The starting design was an antibody Fv against a pyrimidine/purine nucleoside phosphorylase from Rhodocyclales, possibly a single domain of it. Its CDR-H3 lay across the target's strands, flanked by CDR-H1 and CDR-H2.

Target: MTEKTLIEGVSVAKEANVYFGGKCVSHNLTLADGTRKSVGVVLPATLTFTTASPEVMEIVAGACSVRMGGDAEWRSFEAGQTFKVAGSSSFDIQVVGSPMHYVCHFG

Starting design: VH: EVQLVESGGGVVQPGGSLRLSCAASGFTFSLYIMHWVRQAPGKGLEWVSVIFPGGGETYYADSVKGRFSISRDDSKNSLYLQMNSLRTEDTALYYCAKDKIFSPNDPDYEPGRMDVWGQGTTVTVSS VL: QSVLTQPPSASGTPGQRVTISCSGSSSIMDNGGINWYQQLPGTAPKLLIYSNKERPSGVPDRFSGSKSGTSASLAISGLQSEDEADYYCAAGDRRGIYVFGGGTKLTVL

Predicted complex (target, then binder):
């Protein structure tokens, strides 16, 4: 969980990922040590993300509500908070009003 | 064990319609990208369509775009292909195929790893 | 439209090493990894190689893949009579739009 507003010394893929009809846009990063991450924006929408490997979602700006696959309850998250997602799983994410900005960490 | 079983093939006239089904078992269907691939008699493989999980973006080969519609029902572990305005060139054995889990946040994400296939269902379009 | 080009046929004798080539435009070949599928007569295709060189569990290590520039290759060492099949290279993009090569019929003499 990083509190910095900058990720420094990275390579950024110039072509963005555009998912969910444009409601999620992200860029892939490669850090100096070879670590891979993604940084992205979710526009106001309710989306279902699927995961192969475990992920840690760090909320950088804005807010969202999250419901893990199989759960009935939504949990709220805002800037500075994180949530973990198991591999081979899914989560619903809801963004209302303003865009939410995130960093996805692996491993 | 992971299995895919296609059904719904048959003989139709040009301009007709047909709906194919693919029943999935042995994996958590709702997480996976799914494809249809066809093979005309004596010919090679031709990719037809893909559907993503989670509210499902879809894409089509140019040869079928506007005529075919892929869909899924995750509660029934089923994949479908609605084929309209059929042409003789659509005559083929139609396979459904399982890809990998859709992982949009993974920088190494790369679809197209079709590791399980059904045995296919035959569609014949003739007058 | 994007095209992957394979020789229509290849042949070898048992024990030989055989290679099958696959070429395409830089837009196809640079966009992602090249996959290979084996189709035995009368059966569904089987994933043989993914991401240029990776083997799924259960695929013998005598099958290997490589990619250099706009060309990819499938190599089969220690050729066996049961390797007689059609072989397809394939590639896709992040949207899952996909293309197969024309296929190579491998004959084991």
């Amino acid at each position: 969980m990083t509190e910095k507003t900058l990720i420094e010394g990275v390579s950024v893929a110039k072509e963005a990922n555009v998912y969910f009809g444009g409601k999620c846009v992200s860029h892939n990063l490669t850090l100096a040590d070879g670590t891979r991450k993604s940084v992205g924006v979710v526009l106001p929408a309710t989306l279902t993300f699927t995961t192969a490997s475990p992920e840690v979602m760090e909320i950088v700006a804005g807010a969202c509500s999250v419901r893990m696959g199989g759960d009935a309850e939504w949990r709220s998250f805002e800037a500075g908070q994180t949530f973990k997602v198991a591999g081979s799983s899914s989560f619903d994410i809801q963004v209302v009003g303003s865009p939410m900005h995130y960093v996805c960490h692996f491993g | 064990e992971v299995q895919l079983v296609e059904s719904g093939g048959g003989v139709v006239q040009p301009g007709g319609s047909l709906r194919l089904s693919c029943a999935a078992s042995g994996f958590t269907f709702s997480l996976y990208i799914m494809h249809w691939v066809r093979q005309a008699p004596g010919k090679g493989l031709e990719w037809v369509s893909v559907i993503f999980p989670g509210g499902g973006e879809t894409y089509y080969a140019d040869s079928v775009k506007g005529r075919f519609s892929i869909s899924r029902d995750d509660s029934k572990n089923s994949l479908y292909l609605q084929m309209n305005s059929l042409r003789t060139e659509d005559t083929a054995l139609y396979y459904c195929a399982k890809d990998k889990i859709f992982s949009p946040n993974d920088p190494d994400y790369e679809p197209g790893r079709m590791d399980v296939w059904g045995q296919g269902t035959t569609v014949t379009v003739s007058s | 439209q994007s095209v992957l080009t394979q020789p229509p046929s290849a042949s070898g004798t048992p024990g030989q090493r055989v290679t099958i080539s696959c070429s395409g435009s830089s837009s196809i070949m640079d966009n992602g990894g090249i996959n290979w599928y084996q189709q035995l007569p009368g059966t569904a295709p089987k994933l043989l190689i993914y991401s240029n060189k990776e083997r799924p569990s259960g695929v013998p290590d005598r099958f290997s893949g490589s990619k250099s520039g706009t060309s990819a290759s499938l190599a089969i060492s220690g050729l066996q009579s049961e390797d007689e099949a059609d072989y397809y290279c394939a590639a896709g993009d992040r949207r899952g739009i996909y293309v197969f090569g024309g296929g190579t019929k491998l004959t084991v003499l």

Numbering is sequential along each chain; binder residues are marked VH or VL, and unmarked residues are the target's. VH F102, P104 and N105 covered an aromatic patch comprising Y19, F20, F49 and Y102. VH L31 rested on T50, S88 and S89, while VH D108 formed a salt bridge with R36. All structures and effects described here are computed predictions and may not reflect real binding.

With VH L to Q at position 31 and S to M at position 103, predicted affinity fell sharply. The model could not place the binder reliably. VH S103 had only grazed T50, T51, A52 and E55, so methionine may have lacked room, though losing the leucine's packing could also be responsible.

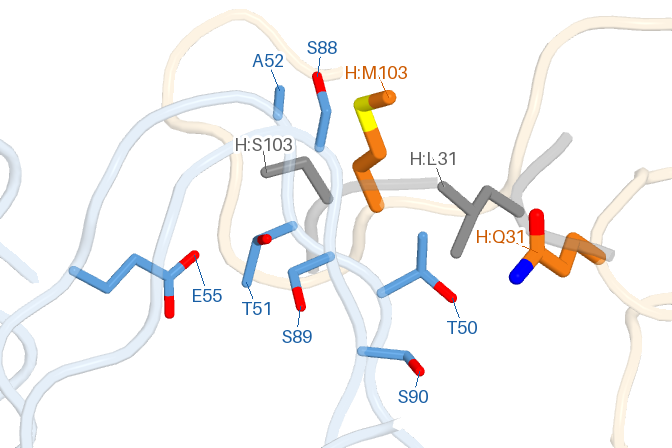
VH positions 31 (L to Q) and 103 (S to M) near T50, A52 and S88, with old side chains gray, new ones orange and target residues blue. These views use one predicted model apiece and draw its polar contacts as dashes; some don't hold up in repeat predictions, and the text doesn't count them.

Against the unchanged baseline, VH I to P at position 101 with N to H at position 105 gave much lower predicted affinity. No dependable pose emerged. The isoleucine had packed against T51, A52 and S88, and the asparagine had hydrogen-bonded to Y102. Proline restricts the backbone and histidine is bulkier, so either could have disturbed CDR-H3.

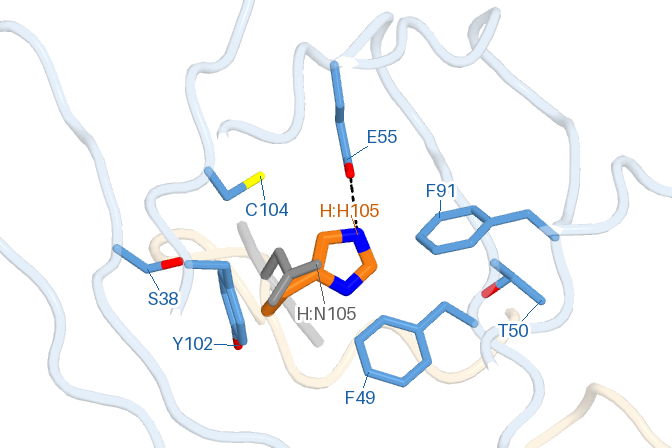
VH N to H at position 105, near S38, F49 and Y102.

In the variant with VH D to R at position 106 and P to V at position 107, the modelled hold was weaker. Arginine kept contact with F106 and hydrogen-bonded to S53. Valine, however, retained only the proline's packing on R36, losing N28, K37, F106 and a backbone hydrogen bond. That lost fit plausibly outweighed the gain.

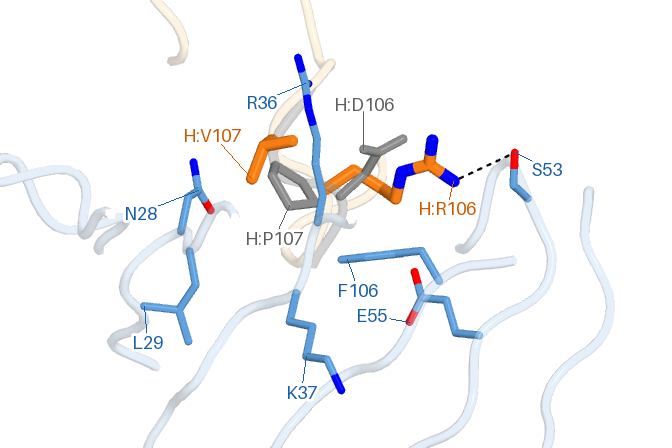
VH positions 106 (D to R) and 107 (P to V), near R36, S53 and F106.

A variant combining VH L to H at position 31, E to I at 57, F to L at 102 and P to I at 104 was dropped, with far worse predicted binding. Its placement was uncertain. Isoleucine cannot reproduce the glutamate's hydrogen bonds to the F20 and G21 backbone, and leucine offers Y19 and F20 no ring, but no single cause was isolated.

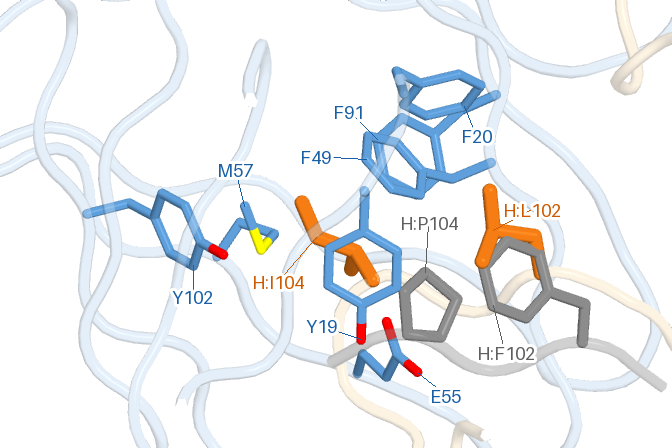
VH positions 102 (F to L) and 104 (P to I), near Y19, F20 and F49.

With VH L to M at position 31, P to E at 53, P to I at 104 and D to L at 106, expected affinity dropped steeply. The model settled on no convincing complex. The prolines had packed on T50 and on Y19 and F49, respectively, and replacing both may have loosened their loops.

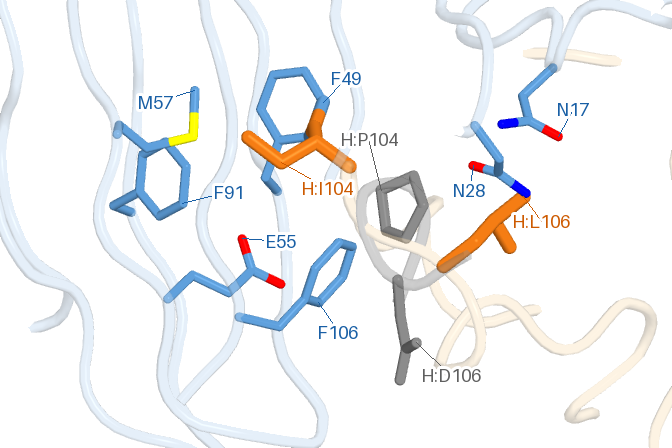
VH positions 104 (P to I) and 106 (D to L), near F49 and F106.

For VH S to M at position 103, P to Y at 104, N to I at 105 and D to Q at 108, computed affinity was far below the baseline. With no trustworthy pose, the cause stayed open. Chemically, the mutations removed the amide that bonded to Y102 and the charge that paired with R36.

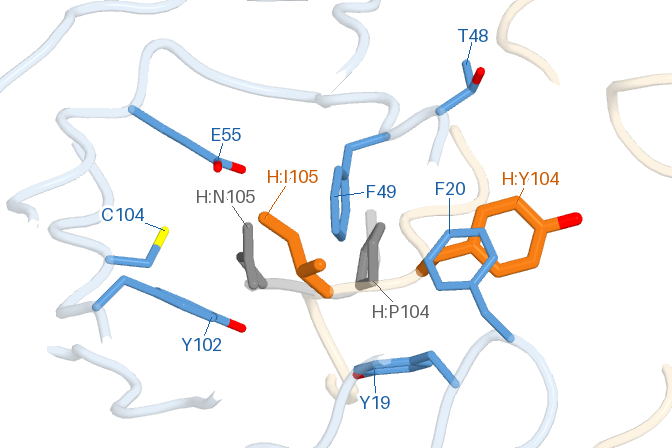
VH positions 104 (P to Y) and 105 (N to I), near Y19, F49 and Y102.

With VH G to R at position 54 and S to K at position 103, the predicted grip was much weaker. The binding geometry was unresolved. The glycine had skimmed F20 and T48, and long, charged side chains may not fit where such small residues approached the target.

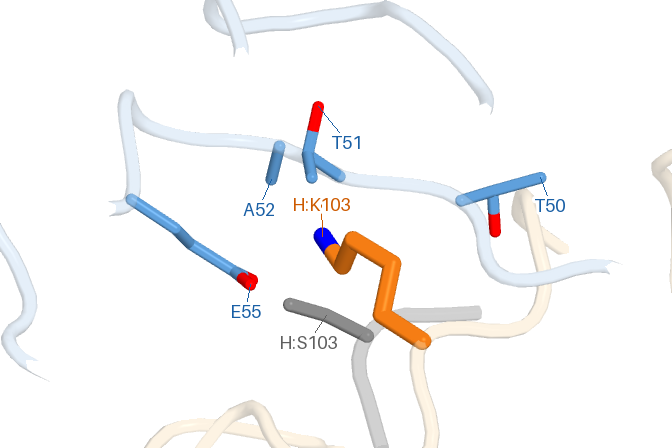
VH S to K at position 103, near T50, T51, A52 and E55.

The variant with VH S to Y at position 30 and P to T at position 53 was predicted to bind better and became the baseline. Threonine's hydroxyl turned a packing contact with T50 into a hydrogen bond, a plausible source of the gain. Tyrosine reached beyond T50 to S89 and S90, but only lightly.

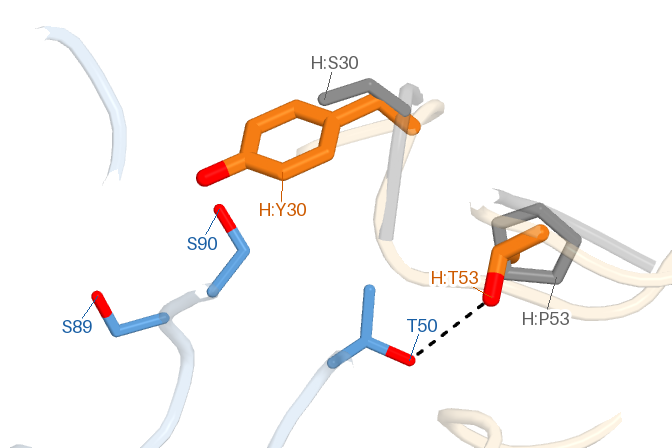
VH positions 30 (S to Y) and 53 (P to T), near T50, S89 and S90.

With VH L to M at position 31 and S to T at position 103, modelled affinity fell a long way. Methionine kept the leucine's partners. Threonine packed on T51 and A52 but gave up the serine's hydrogen bond to the A52 backbone, and VH T53 lost its bond to T50. Even an extra methyl may have shifted the fit, although the contacts hardly explain so large a loss.

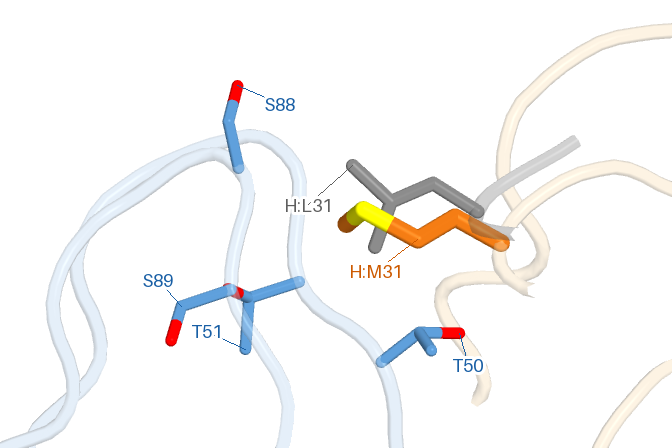
VH L to M at position 31, near T50, S88 and S89.

Relative to the baseline, VH Y to K at position 30 with D to E at position 106 had much lower predicted affinity. Lysine remained peripheral. Glutamate traded packing on F106 for a hydrogen bond to S53, and VH P107 left K37. The longer acid may have displaced the loop.

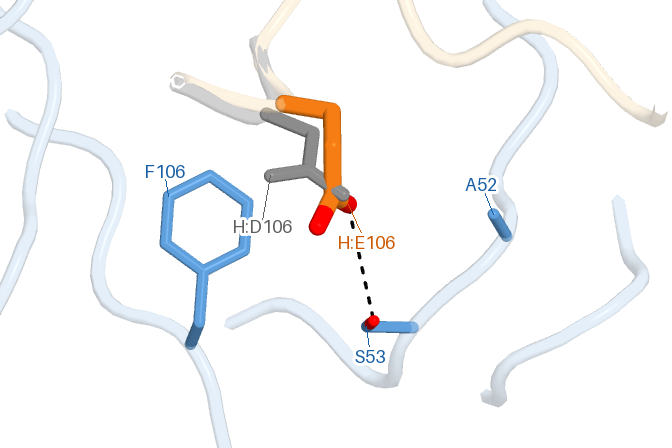
VH D to E at position 106, near A52, S53 and F106.

In the variant with VH Y to F at position 30, T to S at 53, F to L at 102 and D to P at 108, the expected hold was far weaker. The model offered no reliable arrangement. Losing the ring against Y19 and F20, or the acid facing R36, seemed likelier causes than the two conservative mutations.

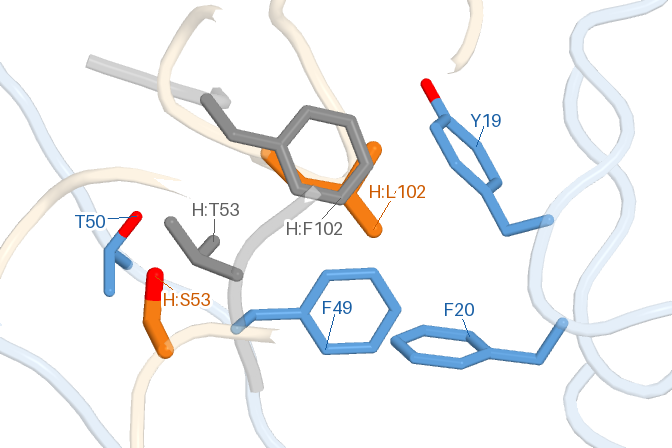
VH positions 53 (T to S) and 102 (F to L), near Y19, F20 and T50.

The variant with VH E to D at position 57 and P to Y at position 104 was kept as the new baseline, with better predicted binding. Aspartate preserved the glutamate's contacts. Tyrosine added F20 to the proline's packing on Y19 and F49 and made a backbone-to-backbone hydrogen bond with T50. Its ring probably suited the aromatic patch, suggesting that its earlier poor showing came from the accompanying mutations.

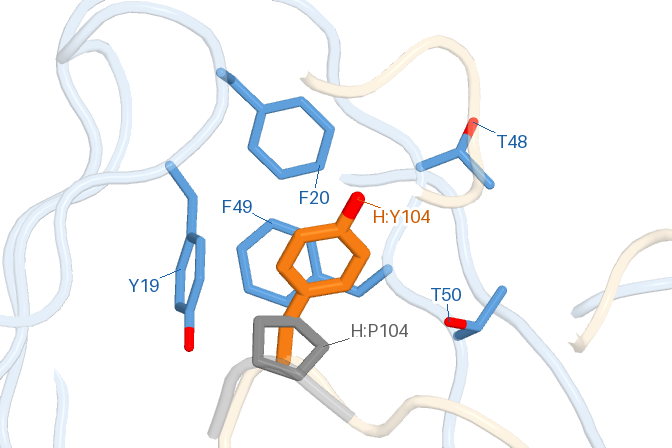
VH P to Y at position 104, near Y19, F20, F49 and T50.

With VH N to D at position 105 and VL R to Q at position 94, predicted affinity held about steady, and the baseline stayed. Aspartate hydrogen-bonded to N17, S26, S38 and Y102 but stopped packing on F49 and C104. Glutamine lost the arginine's bond to N17. Gains and losses may have cancelled.

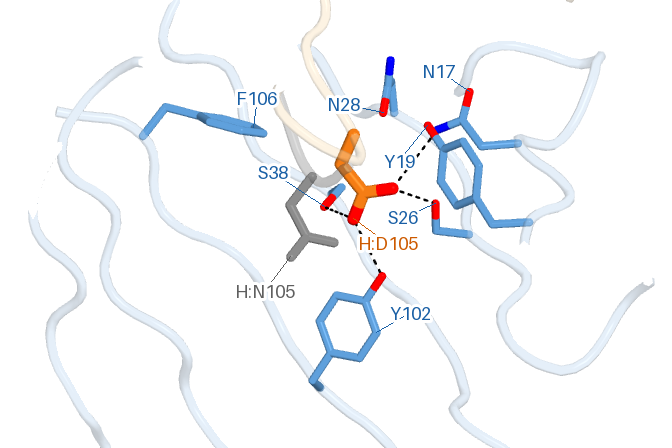
VH N to D at position 105, near N17, S26, S38 and Y102.

For VH D to P at position 57 with Y to S at position 104, computed affinity was much lower. Proline lost the aspartate's hold on Y19, F20 and G21. Serine added hydrogen bonds to T50 but no longer covered Y19 or F20. The new bonds apparently could not compensate for uncovering those rings.

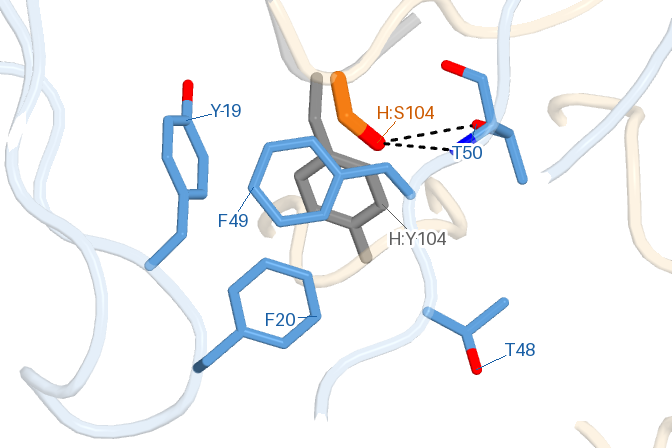
VH Y to S at position 104, near Y19, F20, F49 and T50.

With VH D to E at position 108 and R to E at 113, plus VL N to R at position 31 and E to K at 54, the predicted hold was stronger, and all were kept. Glutamate preserved the R36 salt bridge. VL R31 formed a salt bridge with E15, which the asparagine had only brushed, and may explain the gain. VH E113 and VL K54 made no lasting target contact.

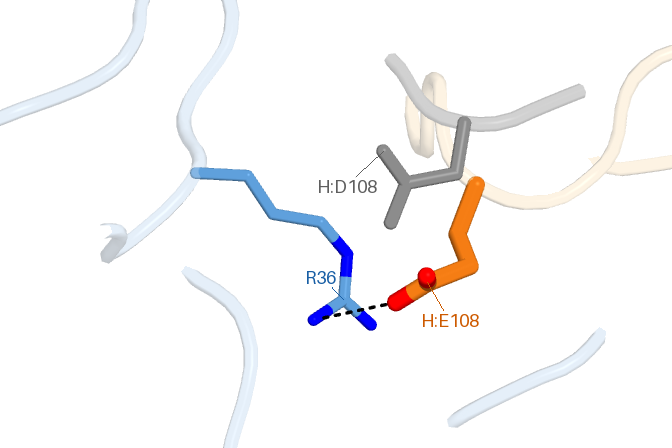
VH D to E at position 108, beside R36.

That variant was the best overall, with a confidently modelled interface and far better predicted binding than the start. It carried VH Y30, T53, D57, Y104, E108 and E113, with VL R31 and K54.

Final design: VH: EVQLVESGGGVVQPGGSLRLSCAASGFTFYLYIMHWVRQAPGKGLEWVSVIFTGGGDTYYADSVKGRFSISRDDSKNSLYLQMNSLRTEDTALYYCAKDKIFSYNDPEYEPGEMDVWGQGTTVTVSS VL: QSVLTQPPSASGTPGQRVTISCSGSSSIMDRGGINWYQQLPGTAPKLLIYSNKKRPSGVPDRFSGSKSGTSASLAISGLQSEDEADYYCAAGDRRGIYVFGGGTKLTVL

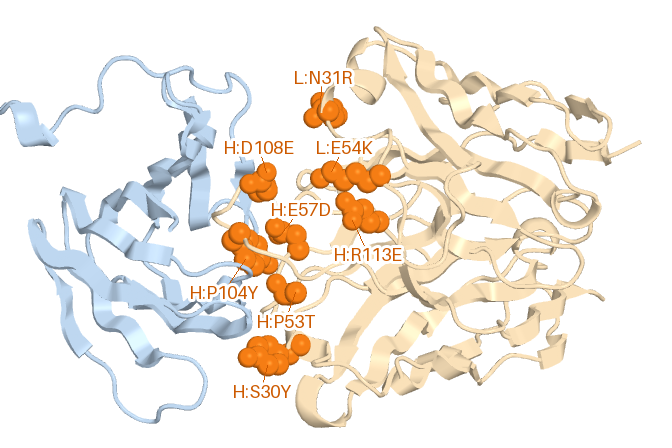
The final complex, with the target pale blue, the binder pale orange and side chains differing from the start as orange spheres.

For this target, the predictions favor an aromatic residue at VH 104 over Y19, F20 and F49, threonine at VH 53 bonding to T50, and an acid at VH 57 against the F20 and G21 backbone. They favor complementary charges too: acids at VH 106 and 108 facing R36, and arginines at VL 31 and 95 facing E15. VH 105 suited a compact polar residue, asparagine or aspartate, bonding to Y102.

The predictions also favor keeping VH L31, I101, F102, D106 and P107, and avoiding anything larger than serine at VH 103, loss of the acid at VH 108, or trades of packing for extra hydrogen bonds. Because mutations always came in combination, each of these preferences remains an inference.